Q: The target is the GIY-YIG domain of UvrABC system protein C from Halalkalibacterium halodurans: DQPGCYLMKDRQGTIIYVGKAKVLKNRVRSYFTGSHDAKTQRLVGEIADFEYIVTSSNIEALILEMNLIKKHDPKYNV

The starting minibinder is: SEEEEVESILEGNLKLSEEEIDKTIYDLEIIEEIAEIQGDKSMAKLARLVKKYHELVKKIKKNPNDEKLKNEARILAKEIMKELNQ

Computed backbone of the complex, before any changes:
Amino acid sequence: DQPGCYLMKDRQGTIIYVGKAKVLKNRVRSYFTGSHDAKTQRLVGEIADFEYIVTSSNIEALILEMNLIKKHDPKYNV
Amino acid sequence: SEEEEVESILEGNLKLSEEEIDKTIYDLEIIEEIAEIQGDKSMAKLARLVKKYHELVKKIKKNPNDEKLKNEARILAKEIMKELNQ
Repeated sequence: DQPGCYLMKDRQGTIIYVGKAKVLKNRVRSYFTGSHDAKTQRLVGEIADFEYIVTSSNIEALILEMNLIKKHDPKYNV
Repeated sequence: SEEEEVESILEGNLKLSEEEIDKTIYDLEIIEEIAEIQGDKSMAKLARLVKKYHELVKKIKKNPNDEKLKNEARILAKEIMKELNQ
């Protein structure tokens, strides 16, 4: 439960999502309840690699997330 | 009630095709791996439980009158609901 930020990548190495694991937990909830969130379902199906960048605080994680989203414009971040 | 929610969830998942269930199991394996590598034991446990649930759904679809399998799924659903509310 360390503060930080995931970078999730497709088979081509393109960063397709930057953020917290909460998106994965929400997807697990959707899988359990039988709900289909089409956007989240497509994200998980495209993940081929990932990394997690640890930060010293949740505030620093949010700042990193914002900067990485601006830099990479990931497909699954709005 | 909790019992009504458990039944609604089971009913809904039994309507999924085998292909949809297989895709779900595959995705949950990816999520479990991500969680384990990062040391997120809570998410890894949750992904593993939901994967087990869908494996039970597949068995129930093959044996729709097996109430023992349905009871196993109901018990597991309650455990999953507890983990989701943490």

How does it sit?

A: All structures and outcomes here come from computed models, not measurements. The binder's second helix lays Ile31, Ile34 and Ile37 along a hydrophobic patch that includes target Leu24, Val28 and Phe50, while binder Asp27 hydrogen-bonds to target Tyr31. The first, third and fourth helices surround target Phe32.

Q: Each round changes the best binder so far, the parent. Does Asp27Tyr/Val50Gln/Ala77Tyr make it a weaker binder?

A: Yes, it is predicted to be weaker, and no reliable pose emerges. Possible causes are losing Asp27's hydrogen bond to target Tyr31, putting polar glutamine against target Val28, and crowding target Phe32 with tyrosine.

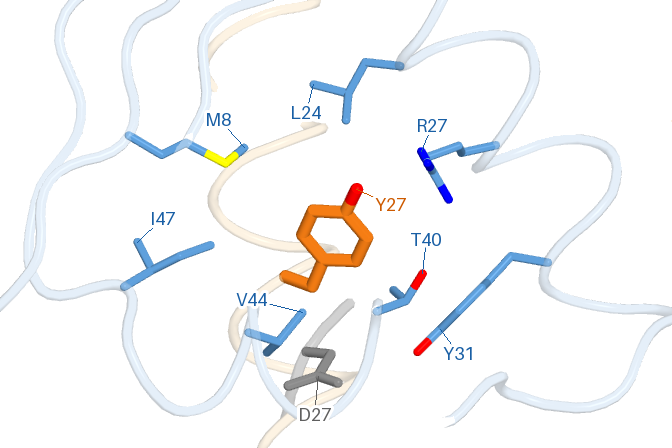
Asp27Tyr, with the old side chain gray, the new one orange, and target residues including Tyr31 and Val44 blue. These views use one predicted model apiece and draw its polar contacts as dashes; some don't hold up in repeat predictions, and the text doesn't count them.

Q: What's the verdict on Leu46Val/Ile80Val?

A: Neutral: predicted binding is about the same, so the parent stays. The shorter side chains still reach target Val28 and Phe32 respectively, though position 46 leaves target Lys25.

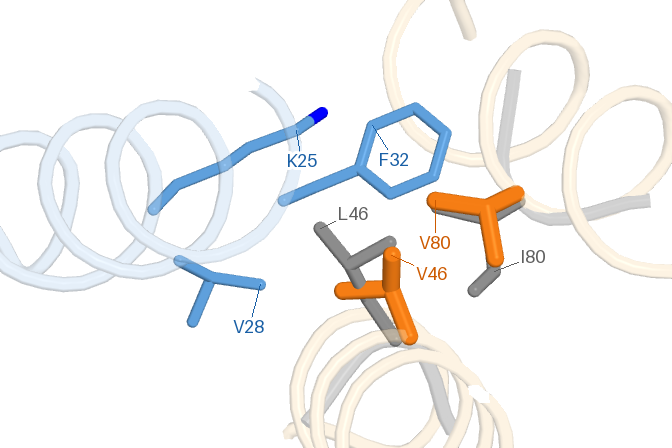
Leu46Val/Ile80Val beside target Lys25, Val28 and Phe32.

Q: Would you expect Thr24Ile/Tyr26Lys to loosen the binder's hold?

A: No, the modelled hold tightens greatly, and this becomes the parent. Ile24 keeps target Tyr31 and adds His36. Binder Tyr26 has no steady contact, whereas lysine lies against target Val44 and Ile47 and hydrogen-bonds to their backbone. Its long, amine-tipped chain plausibly suits exposed carbonyls, but this round cannot separate the changes.

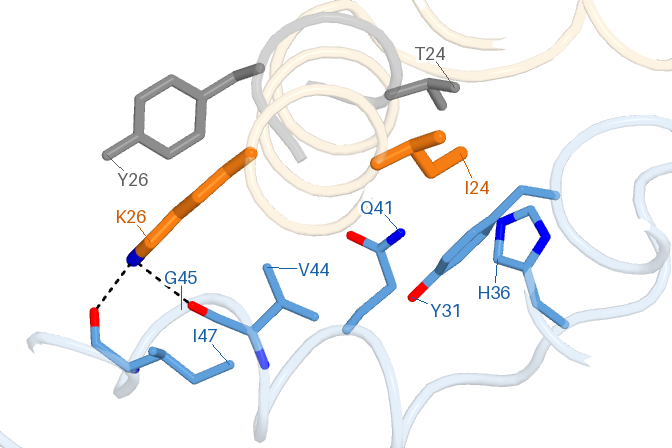
Thr24Ile/Tyr26Lys with target Tyr31, His36, Val44 and Ile47.

Q: What happens to binding in the Ile31Met/Gln38Tyr variant?

A: It is predicted to fall sharply, with no dependable pose. The parent's Ile31 nestles among target Leu24, Arg27 and Val28, and its Gln38 meets target Ala21. Longer or bulkier replacements may not fit.

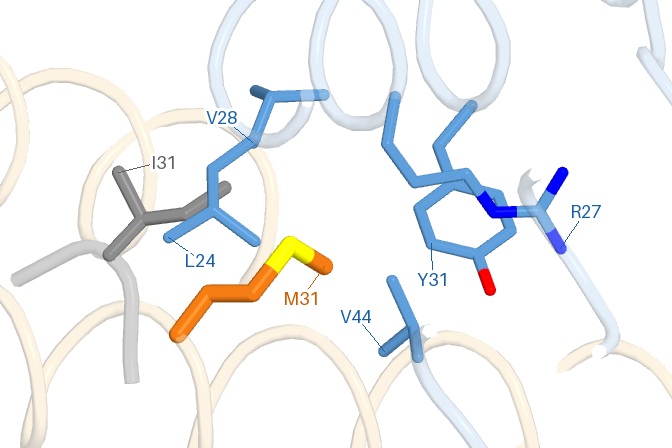
Ile31Met among target Leu24, Arg27 and Val28.

Q: Is Ile34Tyr/Ile80Gln/Glu83Arg bad news for binding?

A: Yes, very bad in the prediction, which cannot place the binder confidently. Ile34 ordinarily sits among target Tyr6, Leu24, Phe50 and Tyr52, and binder Ile80 covers target Phe32. Added bulk or polarity could spoil these hydrophobic contacts. Binder Glu83 only grazes target Lys25, though arginine would bring a like charge near it.

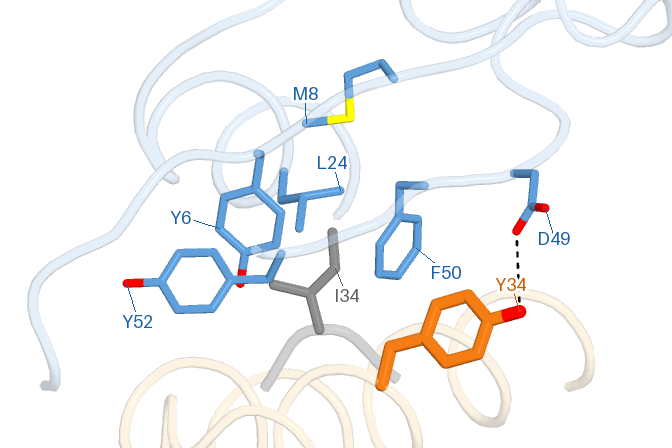
Ile34Tyr among target Tyr6, Leu24, Phe50 and Tyr52.

Q: Does Ile9Val/Leu84Asp weaken binding?

A: Yes, computed binding is far weaker. Val9 still touches target Phe32. Binder Asp84 forms a salt bridge with target Arg29 but gives up leucine's contacts with target Lys25 and Phe32. A charge may be unwelcome beside that ring, although neither change is tested alone.

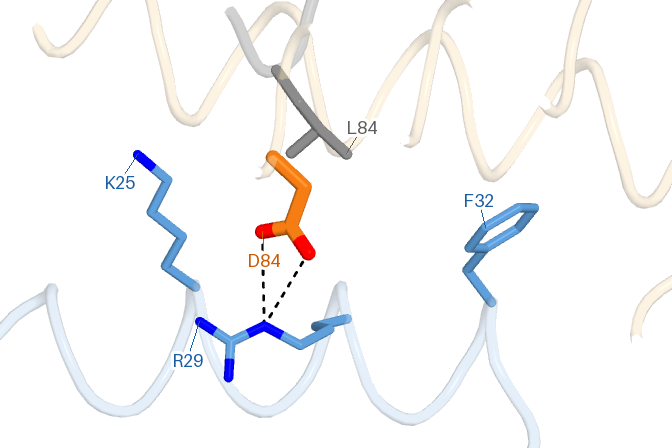
Leu84Asp beside target Lys25, Arg29 and Phe32.

Q: What's the verdict on Gly39Lys/Met43Gln/Ala77Trp?

A: Unfavourable, with far weaker predicted binding and no settled pose. In the parent, loop residue Gly39 skims target Asp1, Met43 rests on target Leu24 and Lys25, and binder Ala77 abuts target Phe32. Lost loop flexibility, added polarity or tryptophan's size could each matter.

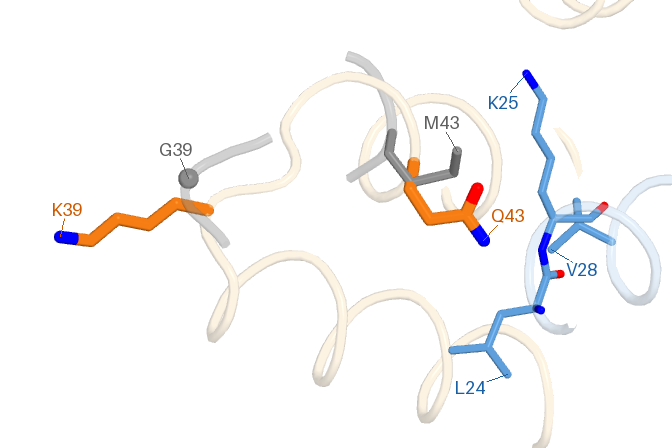
Met43Gln and Gly39Lys with target Leu24, Lys25 and Val28.

Q: Would you expect Met43Leu to loosen the hold?

A: Yes, it loosens in the model. Leucine still meets target Leu24 and Lys25, but distant contacts with target His36 and Gln41 disappear. Flexible, unbranched methionine may let the whole binder seat better.

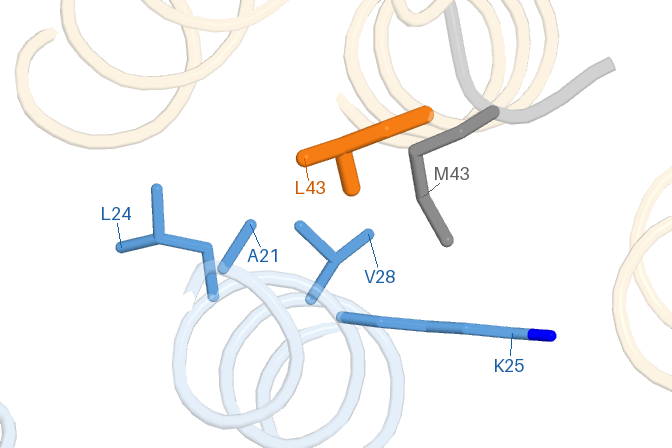
Met43Leu beside target Ala21, Leu24 and Lys25.

Q: What happens to binding with Ile37Lys?

A: It is expected to drop. Isoleucine, on the second helix, touches target Phe50 and Tyr52, while lysine keeps only Phe50. This aromatic surface probably prefers an uncharged partner.

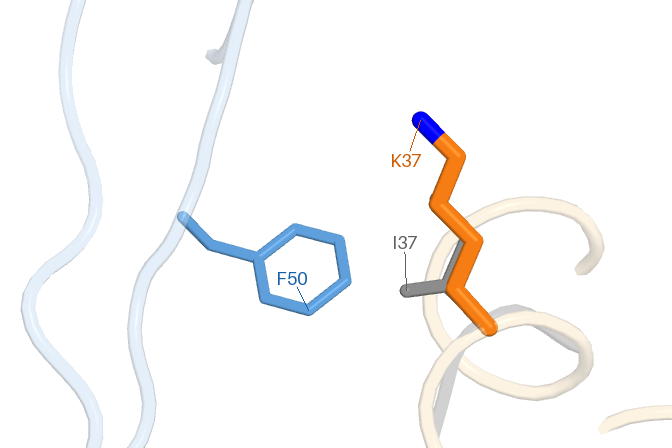
Ile37Lys beside target Phe50, with the old binder overlaid on the new pose.

Q: Is Lys23Leu bad news for binding?

A: No, it's good news: predicted binding improves, and this becomes the parent. Early in the second helix, lysine touches target Gln41, Val44 and Gly45, while leucine keeps just Val44. A nonpolar partner may suit that valine, but the contacts alone don't explain the gain.

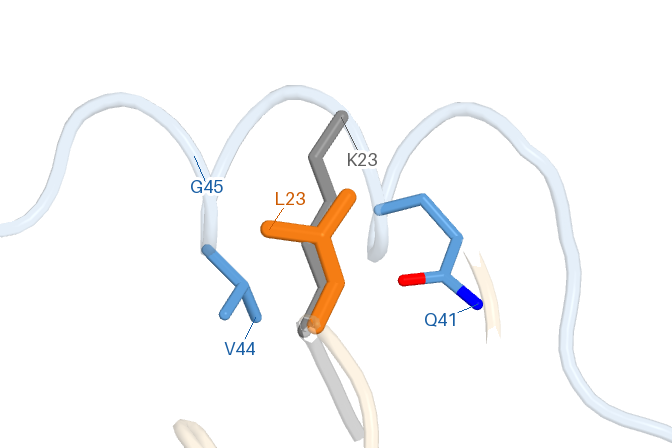
Lys23Leu with target Gln41, Val44 and Gly45.

Q: Does Leu23Thr/Val50Trp/Leu84Tyr make a weaker binder?

A: Yes, far weaker by prediction, and its placement is uncertain. The parent's Val50 fits against target Val28, Tyr31 and Phe32, where tryptophan may lack room. The accompanying changes also replace leucines that touch target Val44, Arg29 and Phe32.

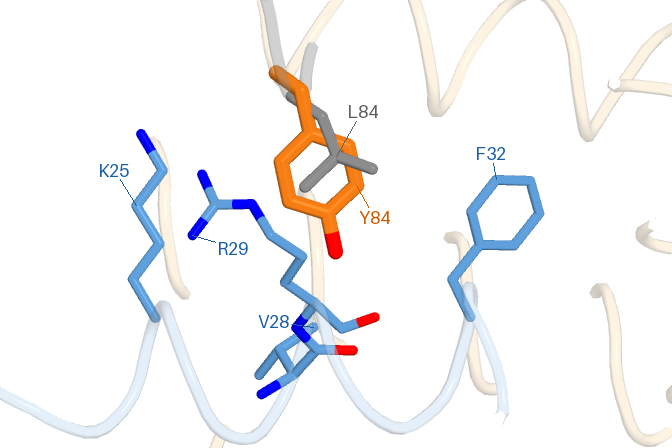
Leu84Tyr near target Arg29 and Phe32, with the variant overlaid on the earlier design's pose.

Q: What's the verdict on Glu20Phe?

A: Unfavourable, with weaker modelled binding. Glutamate only brushes target Gln41, whereas phenylalanine reaches target His36, Gln41 and Val44. However, binder Lys26 loses its hydrogen bond and packing with target Val44, so the ring may displace something more useful.

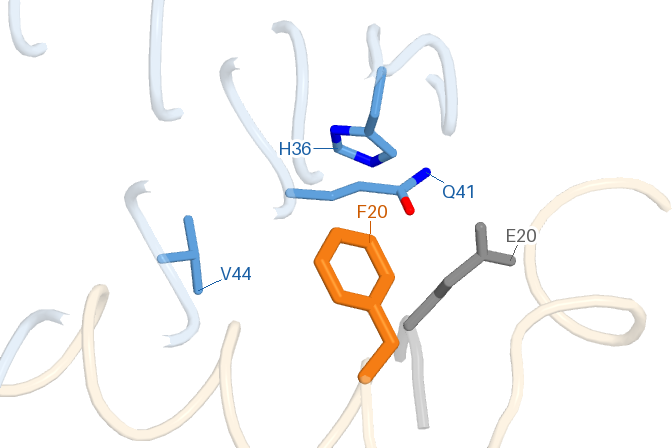
Glu20Phe with target His36, Gln41 and Val44.

Q: Would you expect Glu5Tyr/Ile30Trp/Tyr53Phe to loosen the hold?

A: No, the predicted hold is about the same, and the parent stays. Trp30 trades target Met8 for Ala48 and Asp49 while keeping Ile47 and Phe50. Binder position 5 remains marginal, and position 53 touches target Phe32 with or without its hydroxyl.

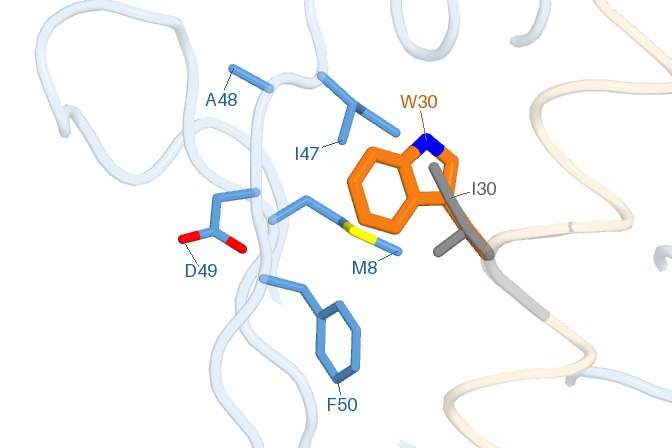
Ile30Trp among target Met8, Ile47, Ala48, Asp49 and Phe50.

Q: What happens to binding with Leu46Gln/Ile80Tyr/Leu84Phe?

A: It is predicted to rise, and all three changes carry forward. Tyr80 keeps the contact with target Phe32, possibly benefiting from aromatic packing. Yet binder Gln46 now only skims target Lys25 and Val28, and binder Phe84 leaves target Phe32 and scarcely reaches Arg29. The contacts offer no clear explanation.

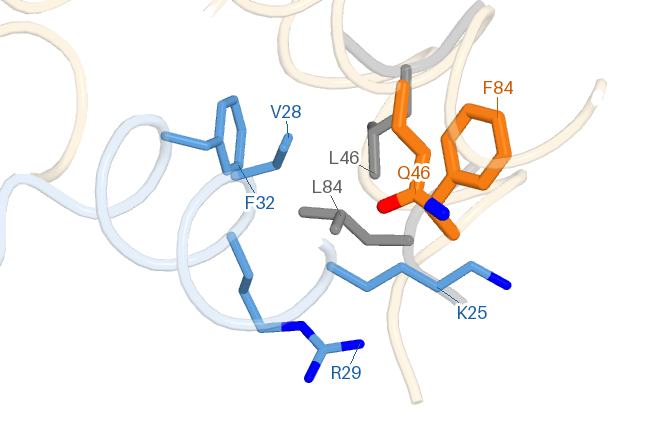
Leu46Gln and Leu84Phe with target Lys25, Val28, Arg29 and Phe32.

Q: Is Lys26Trp/Ile37Met/Met43Trp bad news for binding?

A: Yes, computed binding is weaker. Trp26 still hydrogen-bonds to the backbone of target Ile47, but loses lysine's bond to target Val44 and its packing on both. Binder Met37 and Trp43 retain their predecessors' partners, which casts suspicion on position 26 without clearing the others.

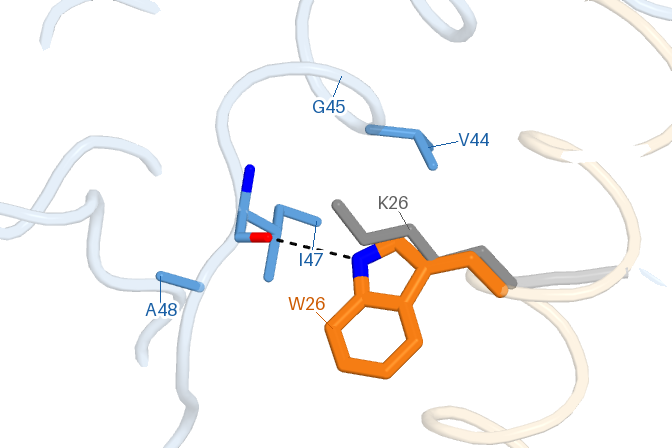
Lys26Trp beside target Val44 and Ile47.

Q: Does Ile24Thr weaken binding?

A: No, predicted binding is essentially unchanged, and the parent keeps isoleucine. Threonine still touches target Tyr31 and adds hydrogen bonds to target His36 and Gln41. This reversal suggests that Tyr26Lys supplies most of the Thr24Ile/Tyr26Lys gain, although the surrounding sequence now differs.

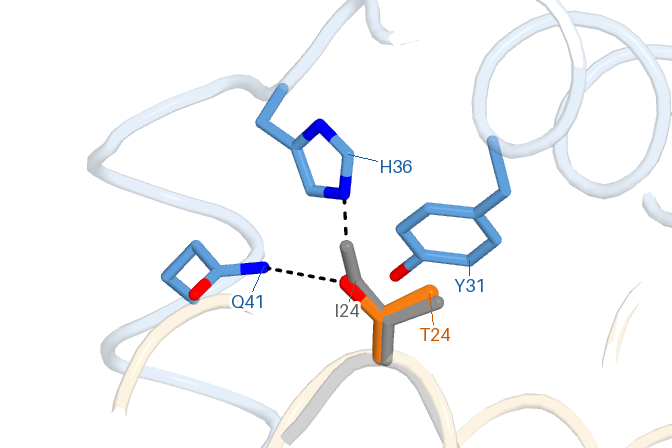
Ile24Thr with target Tyr31, His36 and Gln41.

Q: What's the verdict on Ile9Met/Gln46Arg/Gln86Trp?

A: Very unfavourable for predicted binding, with no trustworthy pose. The parent's Ile9 touches target Phe32, its Gln46 lies near target Lys25, and its Gln86 has no steady partner. Arginine might repel that lysine, but the cause is unresolved.

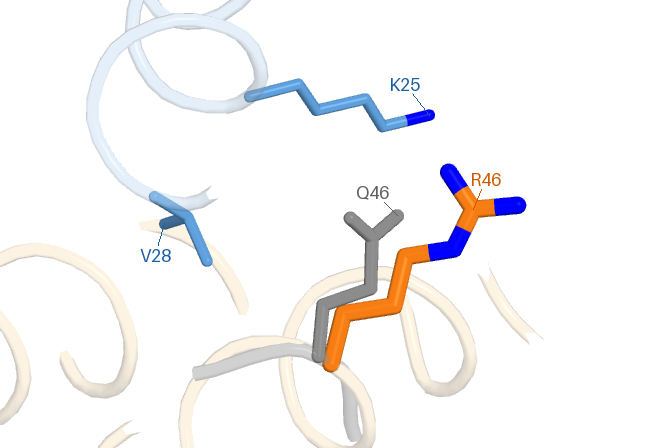
Gln46Arg near target Lys25 and Val28, with the variant overlaid on the earlier design's pose.

Q: Would you expect Glu20Gln/Ile30Tyr to loosen the hold?

A: Yes, the modelled hold loosens. Position 20 stays peripheral, binder Tyr30 loses target Met8, and binder Lys26 stops resting on target Ile47. The Trp30 variant also loses Met8 at no net cost, so that loss alone seems insufficient.

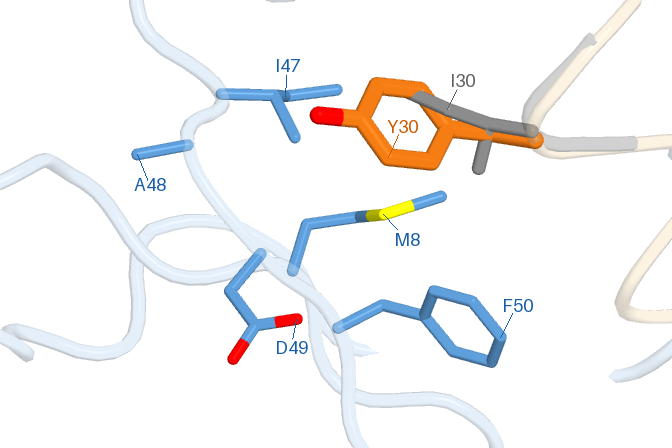
Ile30Tyr with target Met8, Ile47 and Phe50.

Q: What happens to binding with Leu28Ser/Glu33Lys/Gln86Tyr?

A: It is expected to go down. Leu28 lies against target Val28 and Tyr31, whereas small, polar serine only grazes Tyr31. Binder Lys33 still touches target Phe50, and terminal Tyr86 gains target Arg29, Phe32 and Thr33. New contacts at the edge may not repay lost packing at the centre.

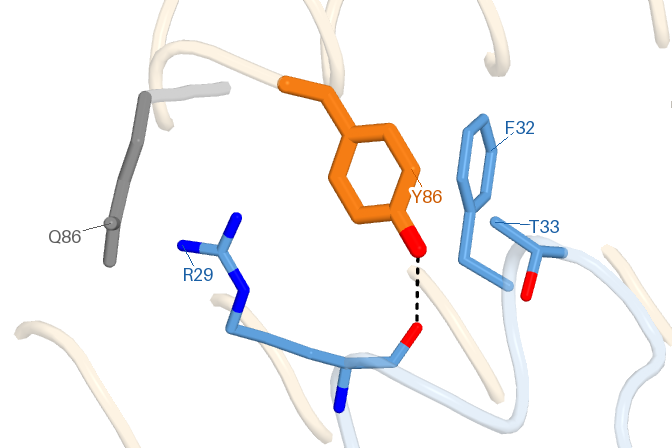
Gln86Tyr near target Arg29, Phe32 and Thr33, with the old binder overlaid on the new pose.

Q: Which design comes out best?

A: The one carrying Lys23Leu/Thr24Ile/Tyr26Lys/Leu46Gln/Ile80Tyr/Leu84Phe, predicted to bind far better than the start, with a confidently modelled interface: SEEEEVESILEGNLKLSEEEIDLIIKDLEIIEEIAEIQGDKSMAKQARLVKKYHELVKKIKKNPNDEKLKNEARILAKEYMKEFNQ

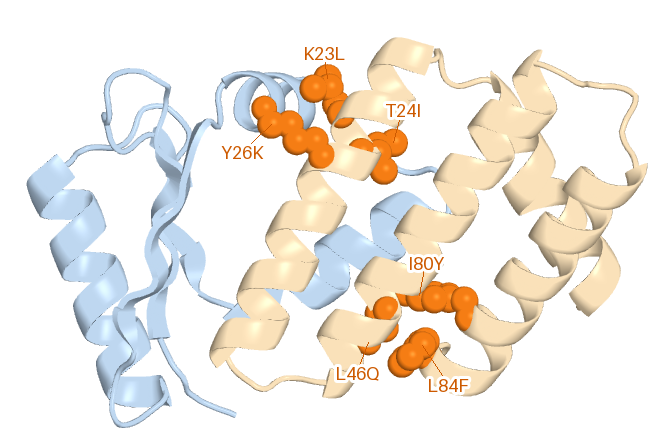
The final complex, with the target pale blue, the binder pale orange, and side chains that differ from the start as orange spheres.

Q: What does this target want from a binder?

A: The predictions favour an aliphatic face on the second helix, with Leu28, Ile30, Ile31, Ile34 and Ile37 covering the patch around target Leu24, Val28 and Phe50, supported by binder Met43. Binder Leu23 suits target Val44. Polar anchors come from binder Lys26, reaching the backbone of target Val44 and Ile47, and binder Asp27, pairing with target Arg27 and Tyr31.

Around target Phe32, they favour small binder residues at Val50 and Ala77, with larger ones such as Ile9, Tyr80 and Met81 completing the enclosure. Position 24 accepts isoleucine or threonine.

Single changes argue against lysine at binder position 37, leucine at 43 and phenylalanine at 20. Combined changes warn, less specifically, against bulk at 34, 50 or 77, serine at 28, aspartate at 84 and giving up Lys26.